# Shaping a nanobody against a PRC-barrel protein

The target is a PRC-barrel domain-containing protein from Sphingomonadaceae, possibly just one domain of it. Its binding site combines largely hydrophobic strands, a glycine-rich loop and a helical edge bearing charged side chains.

Target sequence: MTDIVSEYRHDLIASDRVEGTVVYNRQGDKLGKISHFMVDKRSGQVRYALLSFGGFLGMGHVHYPLPWSMLAYDTDKGGYVIELAREVLEQAPHYLDEDRPAFDDAYGRNVYQYYGLIYPW

Starting nanobody (VHH) sequence: QLQLVETGGGLVKPGGSLRLSCVVSGFSISWSYMAWVRQAPGKELEWVSSILSISLLTYYEDSVKGRFTISTDNAKNTLYLQMSSLKPEDTAVYYCARYGIVEEEIDYWGQGTQVTVSS

This is the structural model for those sequences.
């Protein structure tokens, strides 16, 4: 079966195909879904993919901002894989719907620094 | 292998207290949406309380608010339900349960522990 994505370059994906995609750990456990991207208005680069879960039975969502480079698409799972130890992700910066941060540069440096990455903005 | 094992049930008089425990193995409760549900004889399952321990969010069914407290000990991978001011209406089998993080429905259950409130 010819994949319709063959009409696009391998290095591109439509944003609506990413949103709602399941994120897994290396062991295959489901961690949540990508709720949306946070895109830098000036450069067009993705600063964060938001890993989210919750939001049913009147409960709010929990959001984990992830640098995009931490996600690798796995065609067999039909979703993204993040290769982190459980303890690392459990202690990671996150917020609730009602506690949404300003997403200023101090916050971004803190998130990227936690994951051992350079914050380039 | 995933396991949820409830303990702490028993017979108690109205107004009494019990603490239910659920020891979890095979997954971390800190990245889980955990719940207590109960089933009285001949009745459907009733949601009692839920916790998302990573964010310290707790939720309670109206009839148990102020009487029941859900909590976790993440180091012991254990879920608790502290029940006080127990009423005969609280008589049920209490189950420890996990909500599927993506499916948003219960995907694993314990065997349950019987709580009986009577004179």

Numbering runs sequentially along each chain rather than following an antibody scheme, and CDR1, CDR2 and CDR3 are the nanobody's binding loops. All structures and binding effects here are model predictions, not experimental findings. Each variant is built from and compared with the working design, the best so far, and its mutations are discarded unless said to be kept.

## Around the helical edge

The first variant combines S28N, W31I and Y33E. Binder S28 touches target R86 and hydrogen-bonds to E90, while binder Y33 lies against target F56 and M59. Binder W31 nestles among target L31, L51, F53, Y64, L89 and E90, hydrogen-bonding to the L31 backbone. In the prediction, the trio appears highly detrimental to binding. No reliable pose emerges. Losing the tryptophan's broad ring is a plausible cause, though it is not isolated.

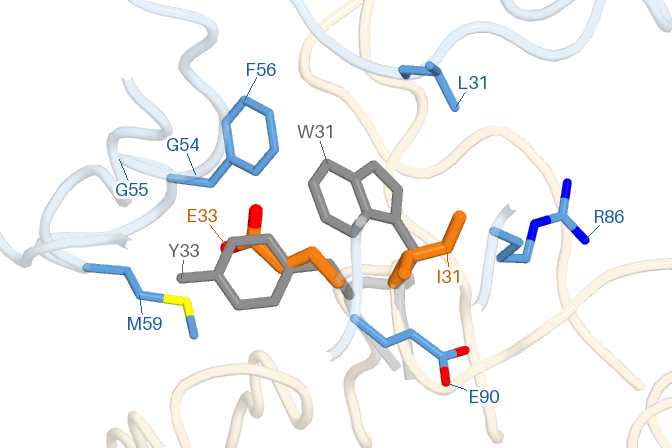
W31I and Y33E near target L31, F56, M59 and E90, with old side chains gray, new ones orange and target residues blue. In every panel, a dashed line is a polar contact in that particular model; the text counts only contacts that most of the models share.

Next, Y33E is paired with I54V, replacing the tyrosine beside target F56 and M59 and shortening an isoleucine that touches target F53 and E90. Once both are made, the binder is predicted to hold the target more loosely. The pose shifts: binder E33 hydrogen-bonds to the target G54 backbone, and binder V54 meets target F53 and L89. Binder S30 and W31 lose their original hydrogen bonds, which may contribute.

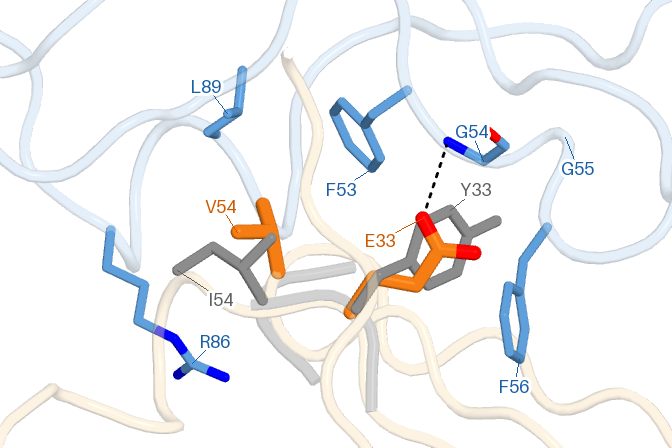
I54V and Y33E near target F53, G54 and L89, with the old binder laid onto the new pose.

S30H, I54Q and E104I touch all three binder loops. The serine hydrogen-bonds to target E90, the isoleucine rests on target F53 and E90, and the glutamate lies against target F56. Basically, the set pushes predicted binding sharply downward. The binder cannot be placed with confidence, so a poor fit for glutamine beside the aromatic F53 is only a guess.

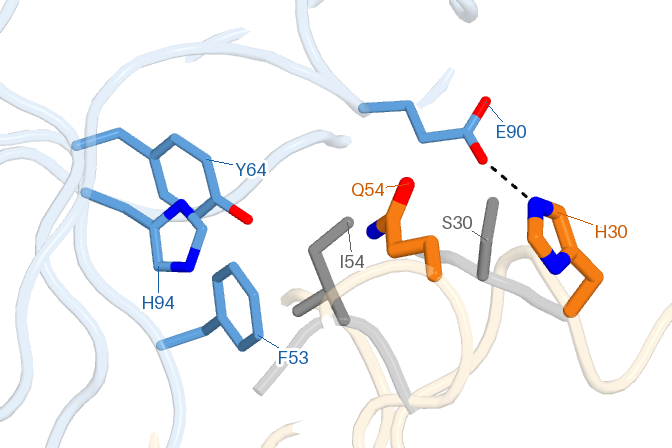
I54Q and S30H beside target F53, Y64, E90 and H94.

S30Y and I54H put rings at two binder positions that contact target E90, the second also touching F53. The prediction flags a possible affinity loss. The pose is unresolved, but these positions may lack room for bulky side chains.

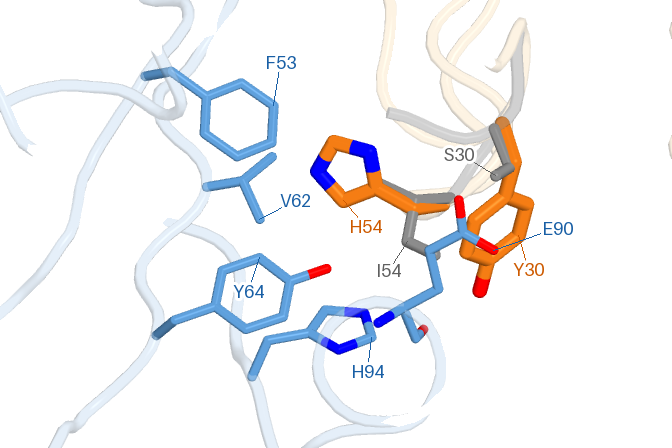
I54H and S30Y near target F53, Y64 and E90, with the variant laid onto the earlier design's pose.

## Along the glycine-rich loop

S30T, Y33F and Y99F add a methyl group to the serine bonded to target E90 and remove hydroxyls from two tyrosines that between them cover target F56, L57 and M59. The model estimates that they diminish binding. It offers no dependable pose to explain why such conservative changes cost anything.

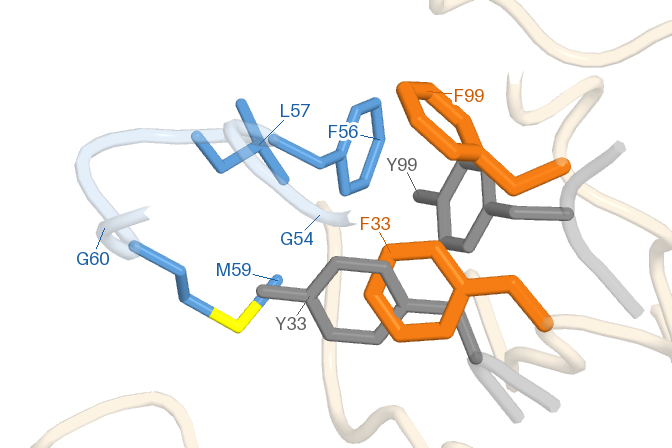
Y33F and Y99F beside target F56, L57 and M59.

In CDR3, I101L reshapes a side chain touching target K30, L31 and F53, while E104R reverses a charge beside target F56. The pair appears strongly detrimental to predicted binding. No trustworthy pose results, although arginine could plausibly be repelled by the site's lysines, target K30 and K33.

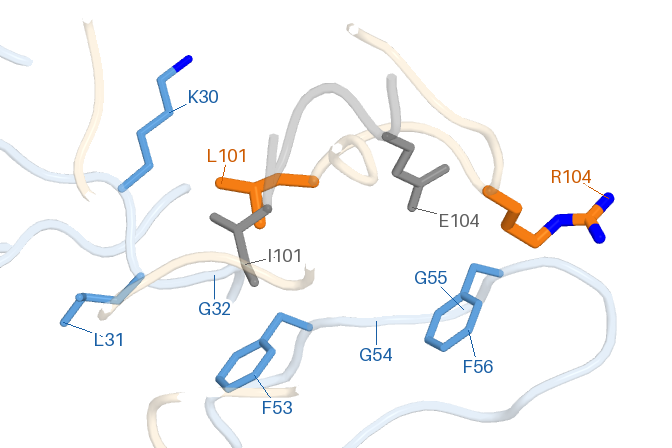
I101L and E104R near target K30, L31, F53 and F56.

Y59W enlarges the binder ring resting on target M59, and E104Q neutralizes the glutamate next to target F56. With both in place, the binder is expected to bind more loosely. Its placement is uncertain, leaving added bulk and lost charge as unseparated suspects.

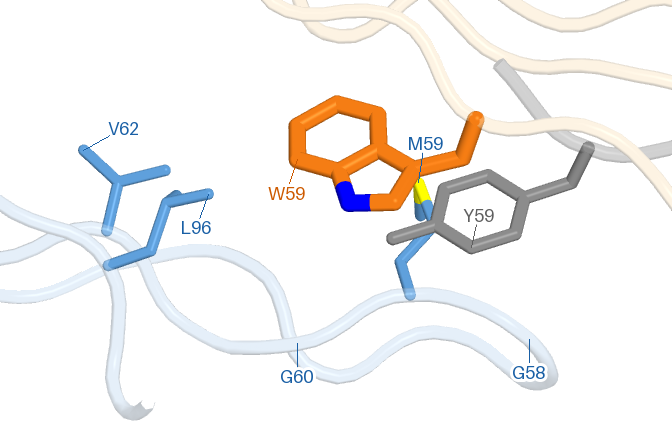
Y59W near target M59, G60, V62 and L96.

Y33E and I101S exchange the tyrosine on target F56 and M59, and the isoleucine on target K30, L31 and F53, for smaller polar residues. This pushes computed binding downward. In a shifted pose, binder E33 only grazes target G54, G55 and F56, and binder S101 hardly reaches target G32, K33 and G54. Hydrophobic contact seems to be surrendered for little return.

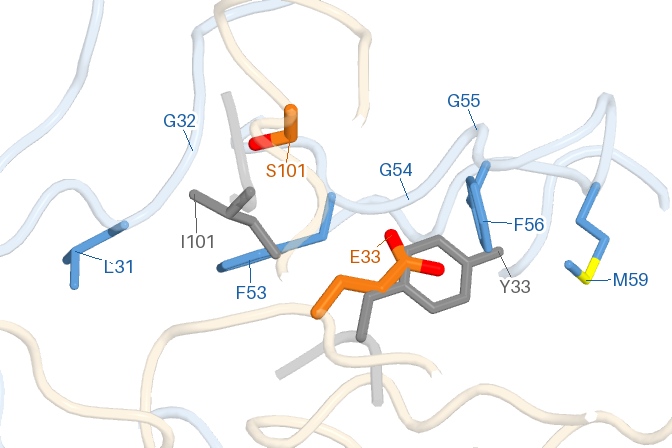
I101S and Y33E near target L31, G32, F53, G54 and F56.

L52I moves the branch point of a side chain touching target F53 and V62, while E104Y replaces the glutamate beside target F56 with an aromatic residue. The model flags a possible loss of affinity. Without a credible pose, contacts cannot explain it.

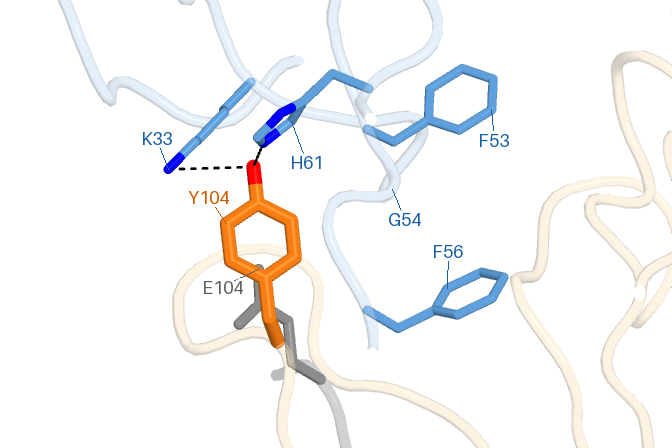
E104Y near target K33, F53, F56 and H61.

Y33E and Y99I replace both binder tyrosines on target F56, the first also touching target M59 and the second target L57. The model estimates that they boost binding greatly, and this variant becomes the working design.

The pose shifts, with binder I99 against target F56 and binder E33 just brushing G54 and F56. Binder S30 and W31 trade their original hydrogen bonds for contacts with target R86, and binder E104 now forms a salt bridge with target K33. Removing both rings may let the binder settle differently, though the contacts do not fully explain so large a gain. Y33E fares poorly with other partners and Y99I is untested alone, so the credit belongs to the pair.

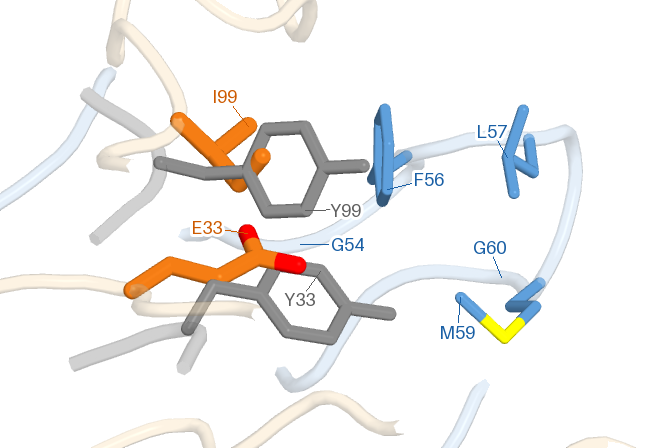
Y33E and Y99I beside target G54, F56, L57 and M59.

S50N enlarges a serine that skims target F56 and M59, and I106Y replaces an isoleucine resting on that same F56. Together they appear detrimental to modelled binding. Both new side chains contact the phenylalanine, while binder S55 leaves target F53 and Y64. Extra bulk around F56 may disturb the fit elsewhere.

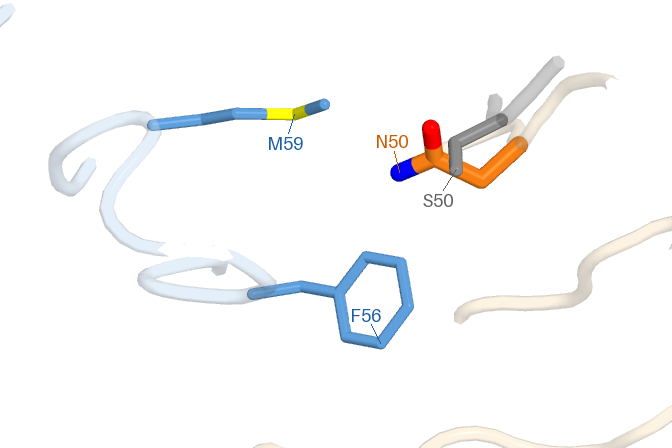
S50N beside target F56 and M59.

Y59F removes the hydroxyl from the ring on target M59. It comes with E104S, shortening the glutamate that pairs with target K33, touches G55 and hydrogen-bonds to H61. Once these are made, the binder is predicted to bind far more loosely. Binder F59 meets target G60, and binder S104 hydrogen-bonds to the target G54 backbone. The missing salt bridge is a likely contributor.

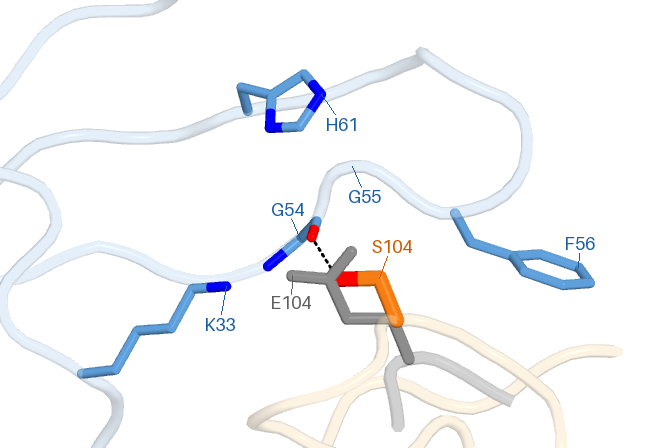
E104S near target K33, G54, G55 and H61.

L56F enlarges a binder leucine on target E90, while E104Y replaces the glutamate engaging target K33, G55 and H61. Basically, they push predicted binding steeply downward. Binder F56 still touches target E90, and binder Y104 hydrogen-bonds to both K33 and H61. Neutral hydrogen bonds may be a poor substitute for a charge pair, although L56F could share the blame.

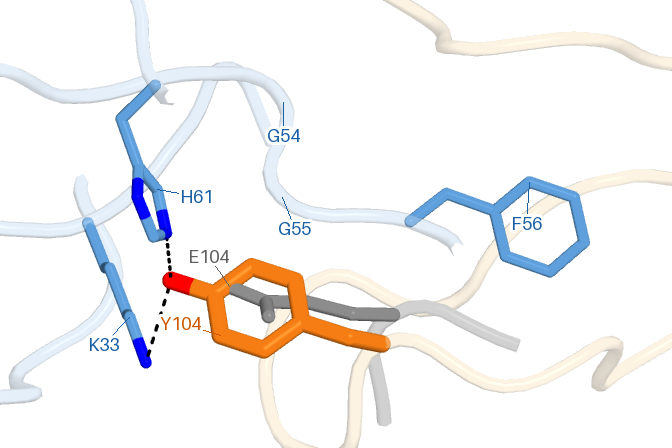
E104Y beside target K33, G54, G55 and H61.

## Across the strands and their borders

L52I and I101V adjust two aliphatic side chains, which currently touch target F53 and G32, respectively. The prediction flags a possible affinity gain, and both mutations join the working design. Binder I52 spans target F53 and V62, and binder V101 meets target K30, L31, G32 and F53. Binder S30 and W31 also recover their original hydrogen bonds. The pair probably seats the binder more snugly on the strands. L52I lost earlier alongside E104Y, a reminder that one combination cannot settle a mutation's worth.

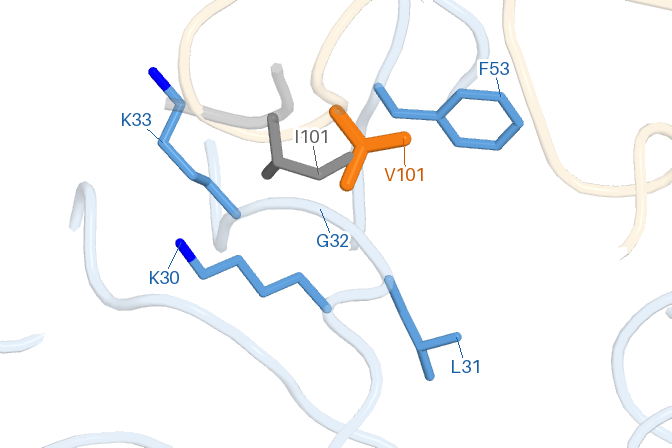
I101V among target K30, L31, G32, K33 and F53.

W31Y, S55T and Y59S come together. The tryptophan occupies the hydrophobic patch around target L31 and F53, the serine skims target V62, H94 and L96, and the tyrosine touches target M59 and hydrogen-bonds to the G60 backbone. The set appears detrimental to predicted binding. Binder Y31 sits against target D29, L31 and R86, binder T55 meets target V62 and Y64, and binder S59 scarcely reaches M59. Reduced aromatic coverage probably outweighs the new contacts.

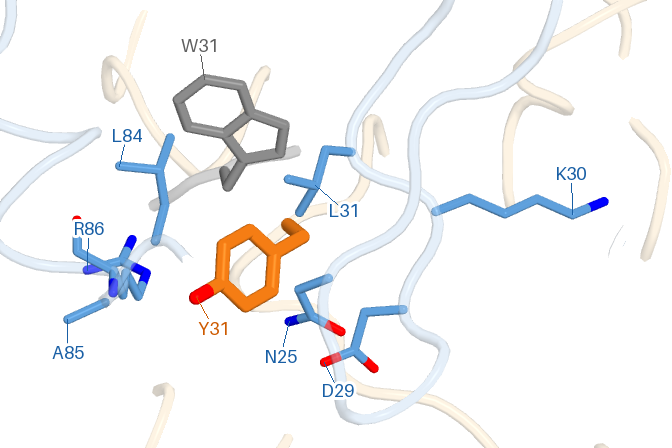
W31Y near target D29, L31 and R86.

I54V trims the isoleucine against target E90, and L56N changes a binder leucine that now has no persistent target contact. With both in place, the binder is expected to bind about as before, so neither is kept. Valine still reaches E90 and asparagine stays unengaged, which fits the unchanged result.

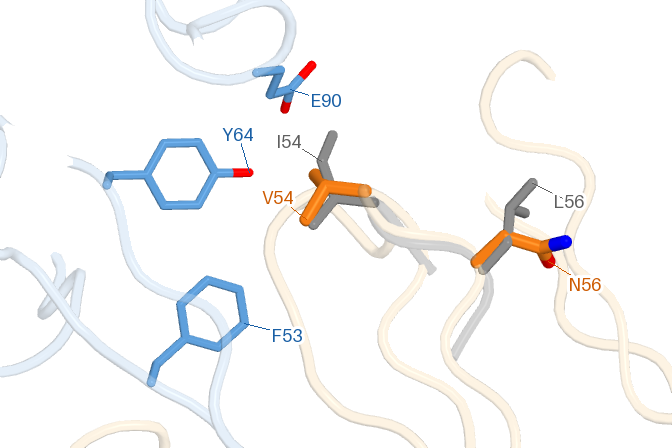
I54V and L56N near target F53, Y64 and E90.

I54V returns with S55A and G100D. The isoleucine touches target E90, the serine grazes target V62, H94 and L96, and the glycine has no lasting partner. The trio pushes predicted binding upward and enters the working design. Binder V54 contacts target F53 and E90, and binder A55 rests on target V62. Binder D100 takes over the salt bridge to target K30 from binder E103. Since I54V brought no gain in earlier pairings, the alanine contact or the relocated charge pair seems the likelier source, but neither is isolated.

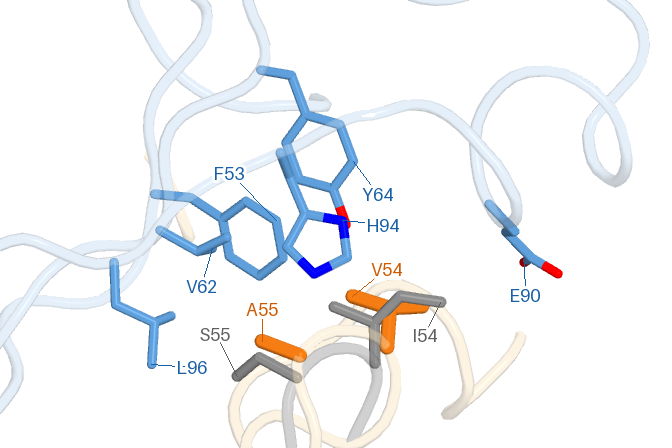
I54V and S55A near target F53, V62, Y64 and E90.

I99G removes a side chain lying on target F56, while V101L lengthens one touching target K30, L31, G32 and F53. The model flags a possible affinity loss. Glycine makes little contact with F56, leucine retains only L31 and F53, and binder Y59 loses its hold on target M59 and G60. A gap at one position and a poorer shape at the other could both contribute.

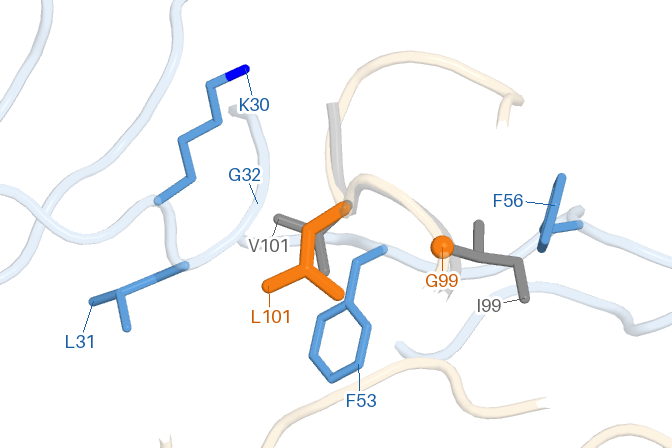
V101L and I99G near target K30, L31, F53 and F56.

## The interface as a whole

The best design carries Y33E, L52I, I54V, S55A, Y99I, G100D and I101V. It has a confidently modelled interface and is predicted to bind far better than the starting nanobody.

Final sequence: QLQLVETGGGLVKPGGSLRLSCVVSGFSISWSEMAWVRQAPGKELEWVSSIISVALLTYYEDSVKGRFTISTDNAKNTLYLQMSSLKPEDTAVYYCARIDVVEEEIDYWGQGTQVTVSS

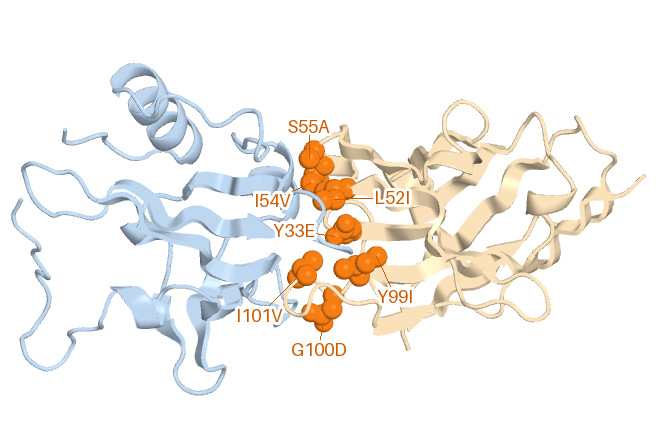
The whole final complex, with the target pale blue, the binder pale orange and side chains that differ from the start as orange spheres.

The predictions favor a large aromatic anchor accompanied by compact hydrophobic side chains. Binder W31 covers the patch around target L31, F53 and Y64, while binder I52, V54, A55 and V101 fit against the strands. At the glycine-rich loop, they favor binder E33 and I99 together over the original tyrosines, with binder W47 and I106 also against target F56 and binder Y59 holding target M59 and G60.

Around this core, the preferred polar partners are binder S30 for target E90, binder D100 for target K30, and binder E104 for target H61. Every variant replacing E104 fares worse, although its salt bridge to target K33 is not among the final contacts.

The predictions argue against shrinking binder W31, putting rings at binder position 30, removing the acid at 104, or cutting positions 99 and 101 down to glycine and serine, respectively. Leucine at 101 also appears only in losing variants. Because every variant changes several residues, these preferences are best trusted in the combinations that support them.